The target was a Clostridium protein annotated as dihydroorotate dehydrogenase, possibly just one domain of it. The site on it combined a strand, nearby loops and helical surfaces, and the binder was an 88-residue minibinder. All structures and binding outcomes here were computed, and none came from an assay.

Target sequence: MSILVVGGDRLGNIEDKLREKGFNEIGHVTGRKKGDRKIKIHENTDLVLVLIDYIGHNMANIIKERSRRNNVEVMFCKRSWPSIRKNIEKYTTRIVNQ

Starting binder: SDKETKKELDELMADPAVANFLYSVGGGPDTQSEEFKKMSVKEKIEYYLKMLDKQKEEYKKQGKYTKELEEIYKKAKKKLEELLKKLQ

Backbone model:
Amino acid sequence: MSILVVGGDRLGNIEDKLREKGFNEIGHVTGRKKGDRKIKIHENTDLVLVLIDYIGHNMANIIKERSRRNNVEVMFCKRSWPSIRKNIEKYTTRIVNQ
Amino acid sequence: SDKETKKELDELMADPAVANFLYSVGGGPDTQSEEFKKMSVKEKIEYYLKMLDKQKEEYKKQGKYTKELEEIYKKAKKKLEELLKKLQ
């Protein structure tokens, strides 16, 4: 599975934990760099995770519109593993239960 | 106290169900603005209460308002109202 994380300066230990959950392709953008407004959400992206503590209103809207156009699911949470894990588990449970 | 109430507010906003409710439709919270950063804890609670109602109406306009979202709305609203009372 492929995940794009938007926001925060660094993933730290979160990257390894996402790999343990089955995300073998992990992208990360801070949303604060000049080029980040030109972010492309690839069609093979399974999930976009937005870290609400680090993302302004305009960037959040850009992510939602581009994800909608590519039919990519978007989830929002704070940057903490317990919050991220709950989103990941909800997503994976939904995929299994189709 | 204001400090304890701020902690509880932060914990509520850390709930992924609440965060997804507030941010998944357009016009969600703008917590990076200077105006929001200047708000007292009470003013932030009032801001989130208004935002909950606004987002509920937006889900309804888009035809996306489900029973699951109604439960999230009710729980978040009840908790915010409880926190607001503690500041009185």
């Amino acid at each position: 599975m492929s995940i794009l994380v938007v926001g925060g300066d660094r993933l730290g230990n979160i990257e390894d934990k996402l790999r343990e959950k089955g995300f073998n392709e992990i992208g990360h953008v801070t949303g604060r760099k000049k080029g980040d407004r030109k972010i492309k959400i690839h069609e093979n992206t399974d999930l976009v995770l937005v870290l609400i503590d680090y993302i302004g209103h305009n960037m959040a809207n850009i992510i939602k519109e581009r994800s909608r156009r590519n039919n990519v699911e978007v989830m929002f949470c704070k940057r903490s593993w317990p919050s991220i894990r709950k989103n990941i588990e909800k997503y994976t449970t939904r995929i299994v239960n189709q | 106290s204001d400090k304890e109430t701020k902690k509880e507010l932060d914990e509520l906003m850390a709930d992924p169900a609440v965060a997804n409710f507030l941010y998944s439709v357009g016009g969600g919270p703008d917590t990076q603005s200077e105006e929001f950063k200047k708000m007292s804890v009470k003013e932030k609670i009032e801001y989130y209460l208004k935002m909950l109602d606004k987002q509920k109406e937006e889900y309804k306009k888009q035809g996306k308002y489900t029973k699951e979202l109604e439960e999230i709305y009710k729980k978040a609203k009840k908790k915010l109202e409880e926190l607001l009372k503690k500041l009185q």

The target's strand offered Met75, Phe76 and Cys77, its loops Ile52, His57's neighbour Gly56 and Lys78, and its helices His57, Lys64, Ser83, Lys86 and Asn87. The binder faced these with its first two helices and the loop after them. Each mutation was made in the binder, on the best design so far, which I'll call the current lead.

There was reason to expect that Asn20His would make binding much weaker. Asn20, in helix 2, had hydrogen bonded to the target's Phe76 backbone and to its Asn87. With histidine, no reliable complex could be modelled, perhaps because the ring could not reproduce the amide's bonding geometry.

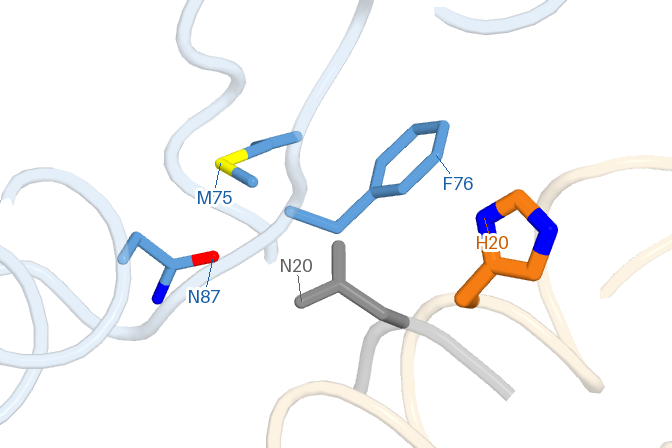
Asn20His near the target's Met75, Phe76 and Asn87, with the old side chain gray, the new one orange and target residues blue. Only one of the repeated predictions is pictured each time, with dashes for its possible hydrogen bonds; only those that persist from model to model count as bonds in the text.

Met13Leu behaved as an improved binder in the predictions and became the current lead. Both side chains, in helix 1, only grazed the target's Ile52 and Lys78, so the contacts did not explain the gain.

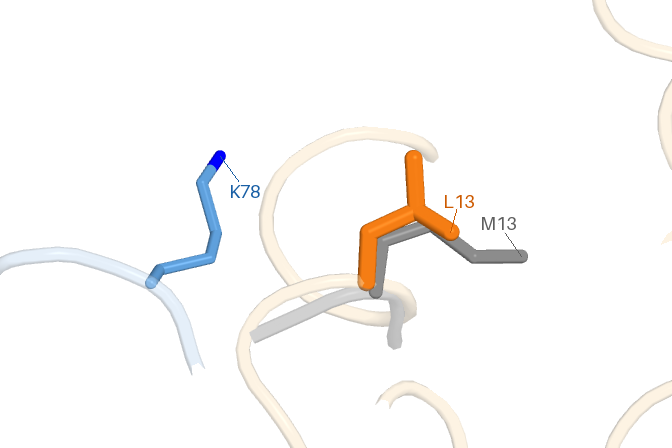
Met13Leu beside the target's Lys78.

With Pro29Ala present, the binder's hold was predicted to loosen. Proline and alanine alike just brushed the target's His57 from the binder's loop. Proline restricts the backbone, so the cost may have come from a floppier loop.

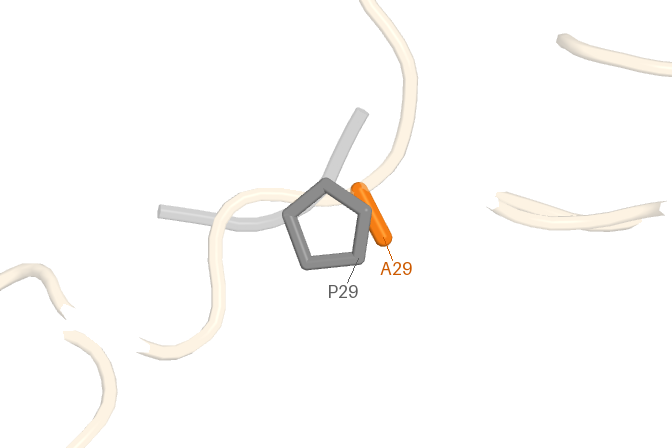
Pro29Ala, with no target residue near enough to draw.

The Ala14Asp mutant was expected to bind far more avidly than the current lead, and it took over, keeping Leu13. Position 14, in helix 1, retained its backbone hydrogen bond to the target's Ser83 and added a salt bridge to its Lys78. Pairing a carboxylate with that lysine was the likely benefit. The binder's Asp10 also gained a backbone hydrogen bond to Lys78 and Leu13 settled against the target's Ile52, although binder Gln32 lost its hydrogen bond to the target's Asp53 backbone.

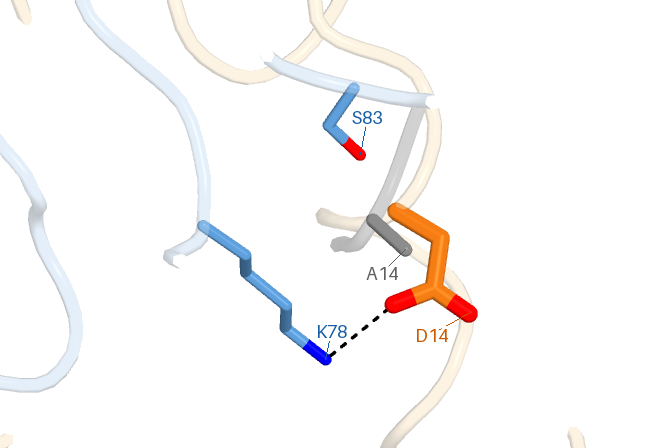
Ala14Asp with the target's Lys78 and Ser83.

Gly28Tyr, compared with the current lead, was predicted to reduce affinity sharply. The loop glycine had hardly met the target's His57 and Lys64, whereas tyrosine lay against its Ile55, His57, Ala60 and Phe76 and made a backbone hydrogen bond to His57. Other contacts shifted, with binder Leu13 leaving the target's Ile52 and binder Pro16 moving from its Ser83 to its Asn87. The ring apparently won local contact by disturbing the wider fit.

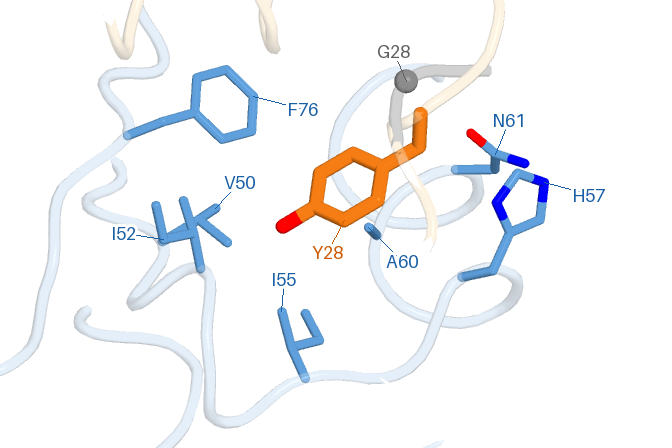
Gly28Tyr among the target's Ile52, Ile55, His57, Ala60 and Phe76.

There was reason to expect that Tyr23Phe would leave binding about the same, and it was not kept. Either ring, in helix 2, rested on the target's Ile52 and Phe76, with a backbone hydrogen bond to its Lys64. The hydroxyl thus seemed dispensable at this hydrophobic patch.

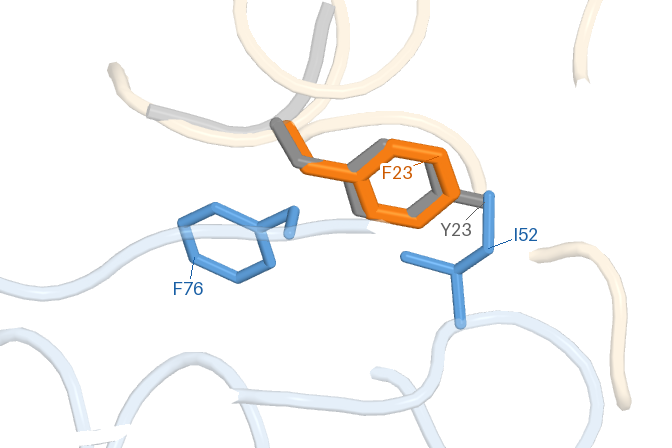
Tyr23Phe against the target's Ile52 and Phe76.

Ala19Val was modelled as a badly compromised binder. Alanine, in helix 2, had sat just within reach of the target's Ile52, Phe76 and Cys77. Valine pressed on Ile52 and Phe76, but binder Leu13 and Pro16 lost contact with the target's Ile52 and Ser83 respectively, and a salt bridge from binder Glu68 to target Lys90 disappeared. Two extra methyl groups may have been enough to wedge the surfaces apart.

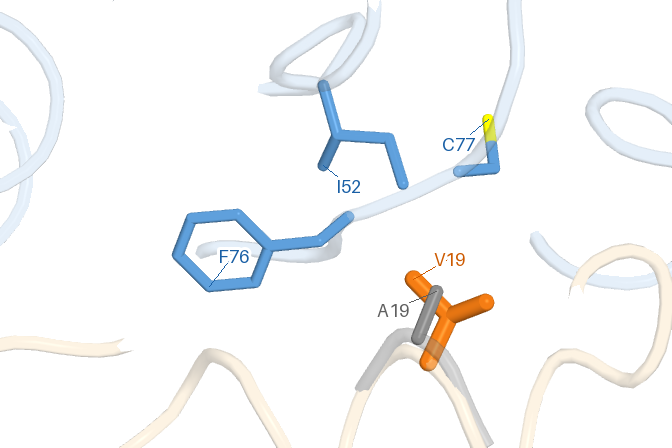
Ala19Val facing the target's Ile52, Phe76 and Cys77.

With Ile45Val, the binder's grip was predicted to hold about steady, and the current lead stayed. Neither residue, in helix 4, made lasting contact with the target, consistent with a small trim away from the interface mattering little.

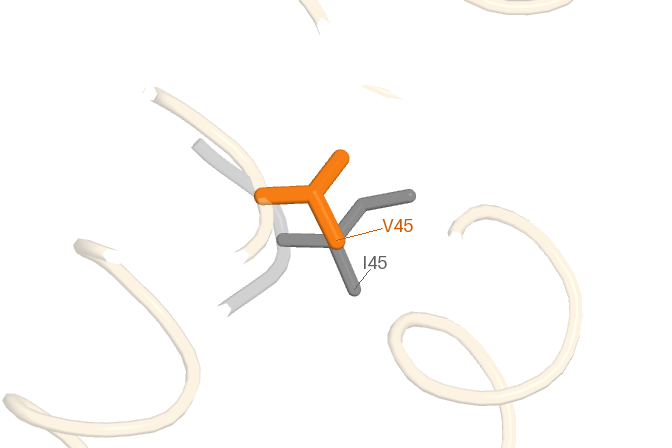
Ile45Val, with no target residue in drawing range.

The Leu13Ile mutant was expected to bind far less avidly than the current lead. Leucine had leaned on the target's Ile52, while isoleucine made no consistent contact, and neighbouring Asp14 lost its salt bridge to the target's Lys78. Unlike leucine and the original methionine, isoleucine branches right next to the backbone, which may have suited this helical position poorly.

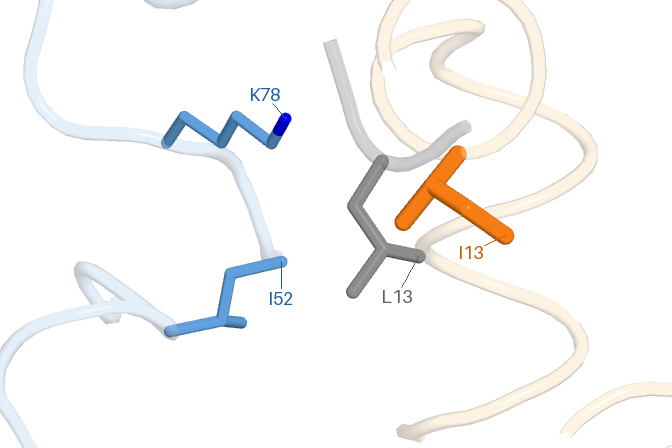
Leu13Ile near the target's Ile52 and Lys78.

Gln32Ser was predicted to cut affinity heavily relative to the current lead. The loop glutamine had lain against the target's Gly56, which serine scarcely reached. A glycine leaves the backbone exposed, and serine was probably too short to cover it.

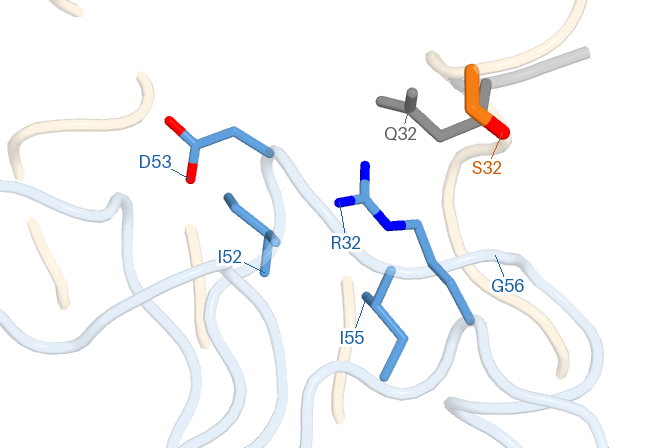
Gln32Ser near the target's Ile52, Asp53, Ile55 and Gly56.

There was reason to expect much weaker binding from Ala19Phe. Alanine's light touch on the target's Ile52, Phe76 and Cys77 gave way to a complex that could not be placed with confidence. The surroundings were hydrophobic, but presumably had no room for a ring.

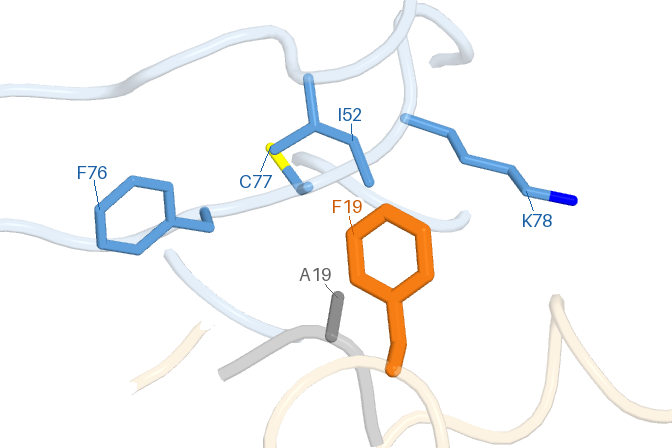
Ala19Phe with the target's Ile52, Phe76, Cys77 and Lys78.

Ala19Trp also behaved as a severely compromised binder in the calculations, with no dependable bound arrangement. Taken with valine and phenylalanine, this suggested that alanine's sparse contacts reflected a tight space rather than a cavity waiting to be filled.

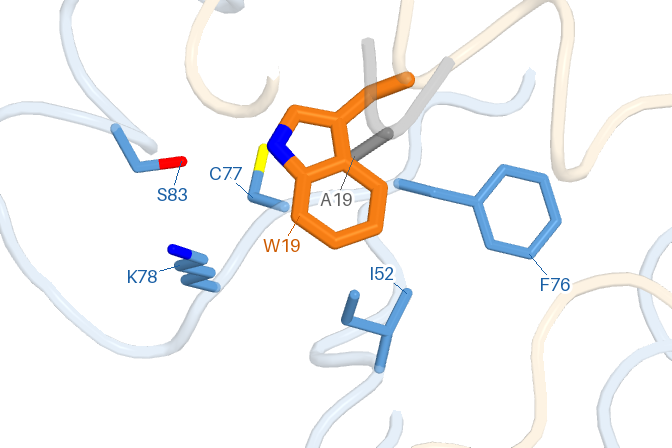
Ala19Trp with the target's Ile52, Phe76, Cys77, Lys78 and Ser83.

With Pro16Gly in place, the hold was predicted to loosen greatly. Proline, in helix 2, had nestled against the target's Ser83 and Lys86, whereas glycine only skimmed its Phe76 and Asn87. The swap removed a contact surface and probably made the helix less stable too.

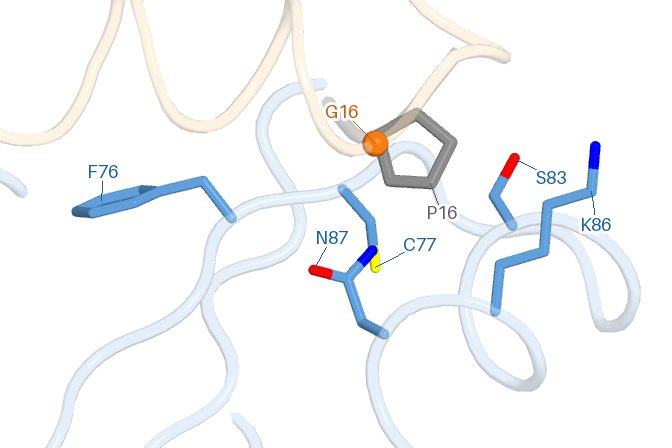
Pro16Gly near the target's Phe76, Ser83, Lys86 and Asn87.

The Pro29Ser mutant was expected to bind much less avidly than the current lead. Proline had made only glancing contact with the target's His57, yet serine left the docking uncertain. As with alanine, lost loop rigidity was a plausible cause, though the contacts did not show why serine cost more.

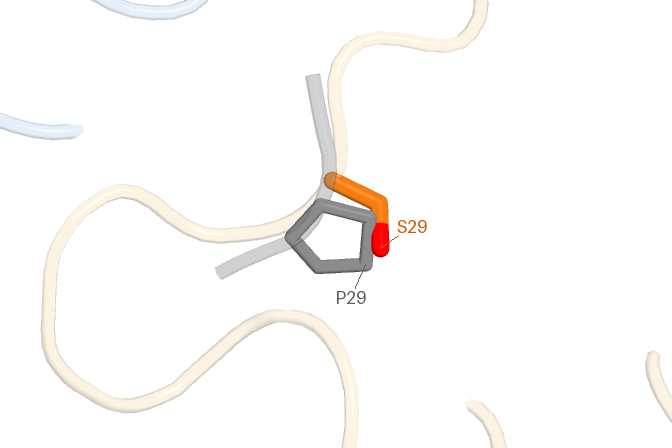
Pro29Ser, with no target residue close enough to appear.

Gly26Gln, set against the current lead, was predicted to lower affinity steeply. The glycine backbone had hydrogen bonded to the target's Lys64, while glutamine merely brushed its Asn61 and Lys64. Binder Val25 picked up a backbone bond to Lys64 instead, but the Asp10 and Asp14 bonds to the target's Lys78 were lost. The loop may have needed a conformation that glycine adopts most easily.

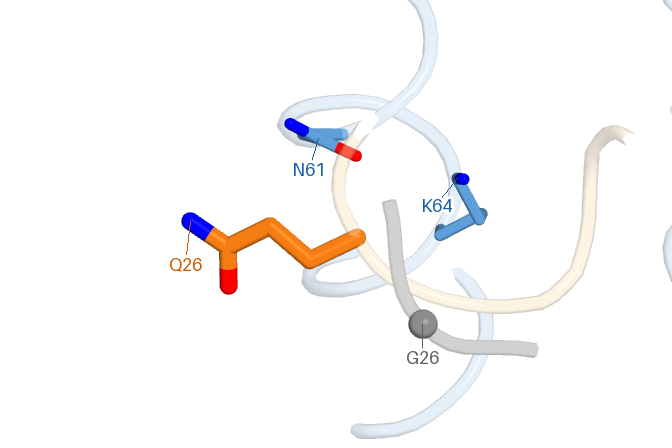
Gly26Gln beside the target's Asn61 and Lys64.

There was reason to expect that Asn20Ala would weaken binding greatly. A methyl group cannot make asparagine's hydrogen bonds to the target's Phe76 backbone and Asn87, and no convincing complex emerged. Since a smaller residue suffered as histidine had, crowding alone seemed an unlikely explanation.

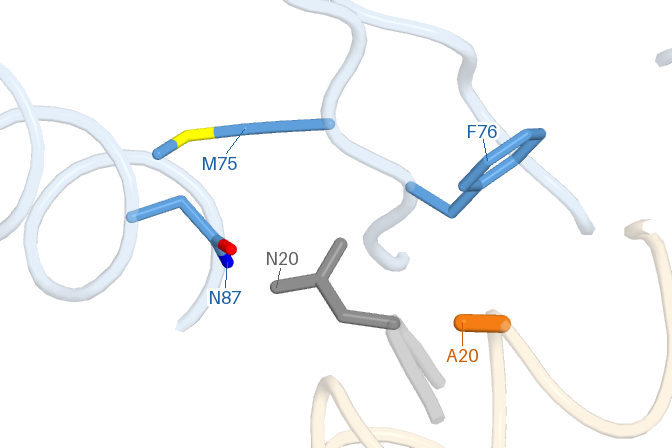
Asn20Ala near the target's Met75, Phe76 and Asn87.

Asp30Glu came out of the modelling as a much poorer binder. The loop aspartate had rested on the target's His57, and glutamate kept that contact while adding a hydrogen bond to the His57 backbone. However, binder Leu13 left the target's Ile52 and the salt bridge from binder Asp14 to its Lys78 broke. The longer side chain may have shifted the binder at the expense of helix 1.

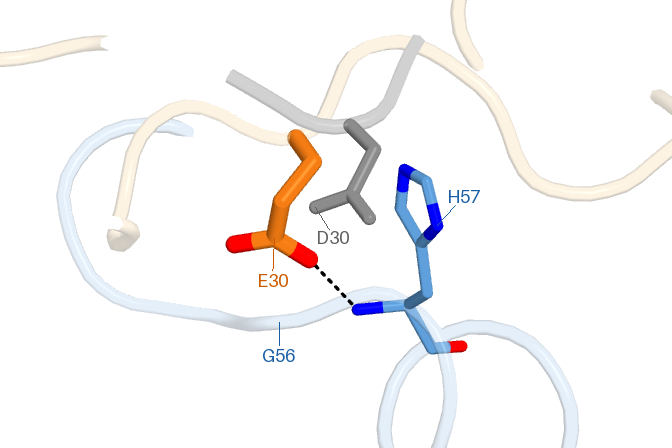
Asp30Glu beside the target's Gly56 and His57.

Given Asn20Tyr, the binder's hold was predicted to slacken drastically. Tyrosine lay against the target's Phe76 but made neither of asparagine's hydrogen bonds, and binder Asp14 switched its salt bridge from the target's Lys78 to its Lys86. All three replacements pointed to a need for the amide itself.

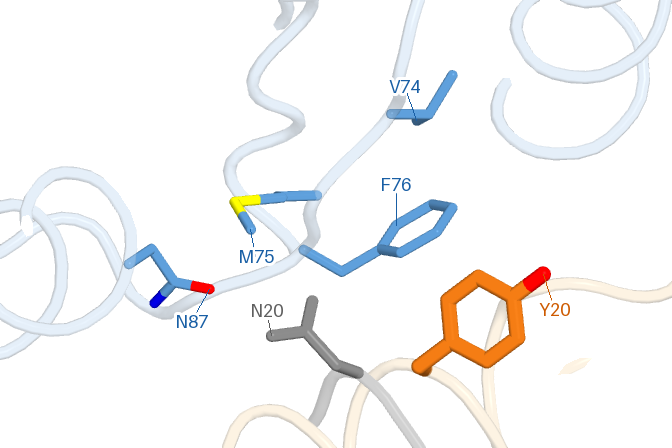
Asn20Tyr with the target's Val74, Met75, Phe76 and Asn87.

The Val25Asp mutant was expected to bind far less avidly than the current lead. The loop valine had only slight contact with the target's Lys64, and although aspartate might in principle pair with a lysine, no trustworthy complex was obtained. The contacts left the reason open.

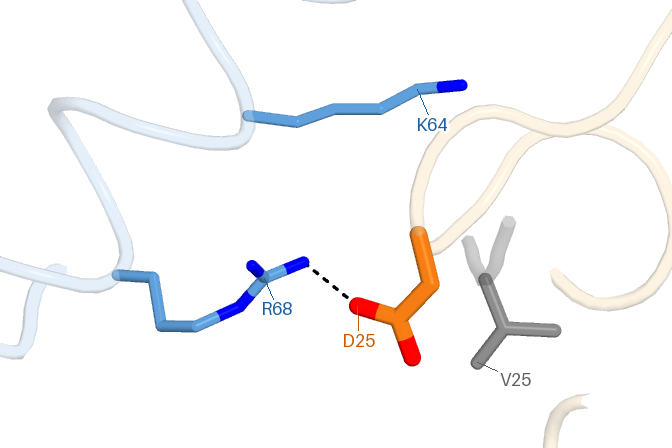
Val25Asp near the target's Lys64 and Arg68.

The best design overall was Met13Leu + Ala14Asp, predicted to bind far better than the start and with a confidently modelled interface.

Final binder: SDKETKKELDELLDDPAVANFLYSVGGGPDTQSEEFKKMSVKEKIEYYLKMLDKQKEEYKKQGKYTKELEEIYKKAKKKLEELLKKLQ

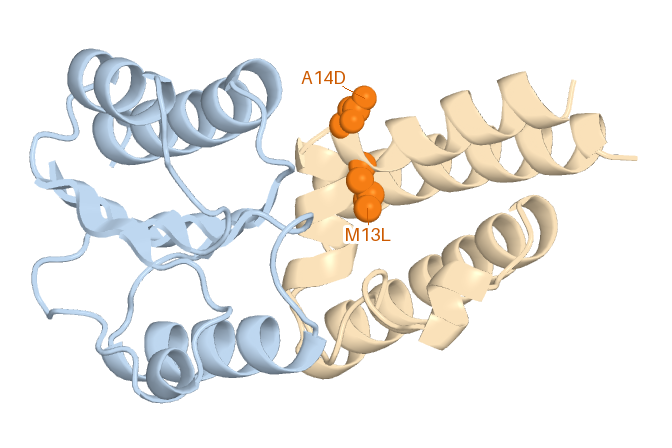
The final complex, with the target pale blue, the binder pale orange and the side chains that differ from the start as orange spheres.

For this target, the predictions favored leucine at binder position 13, against the target's Ile52, and aspartate at 14, paired with its Lys78. In helix 2 they favored proline at 16 against the target's Ser83 and Lys86, a residue as small as alanine at 19, and asparagine at 20 to bond with its Phe76 backbone and Asn87. An aromatic ring at 23, either tyrosine or phenylalanine, suited the target's Ile52 and Phe76.

The binder's loop did best with its original Val25, Gly26, Gly28, Pro29, Asp30 and Gln32. It met the target's Lys64 and His57 through the backbones of Gly26 and Gly27, while Asp30 and Gln32 covered the target's His57 and Gly56. The predictions argued against bulk at 19, 26 or 28, isoleucine at 13, aspartate at 25, a longer acid at 30, a shorter side chain at 32, and giving up either proline or the amide at 20. They also counselled against judging a mutation by its own new contacts, since those often came with losses elsewhere in the interface.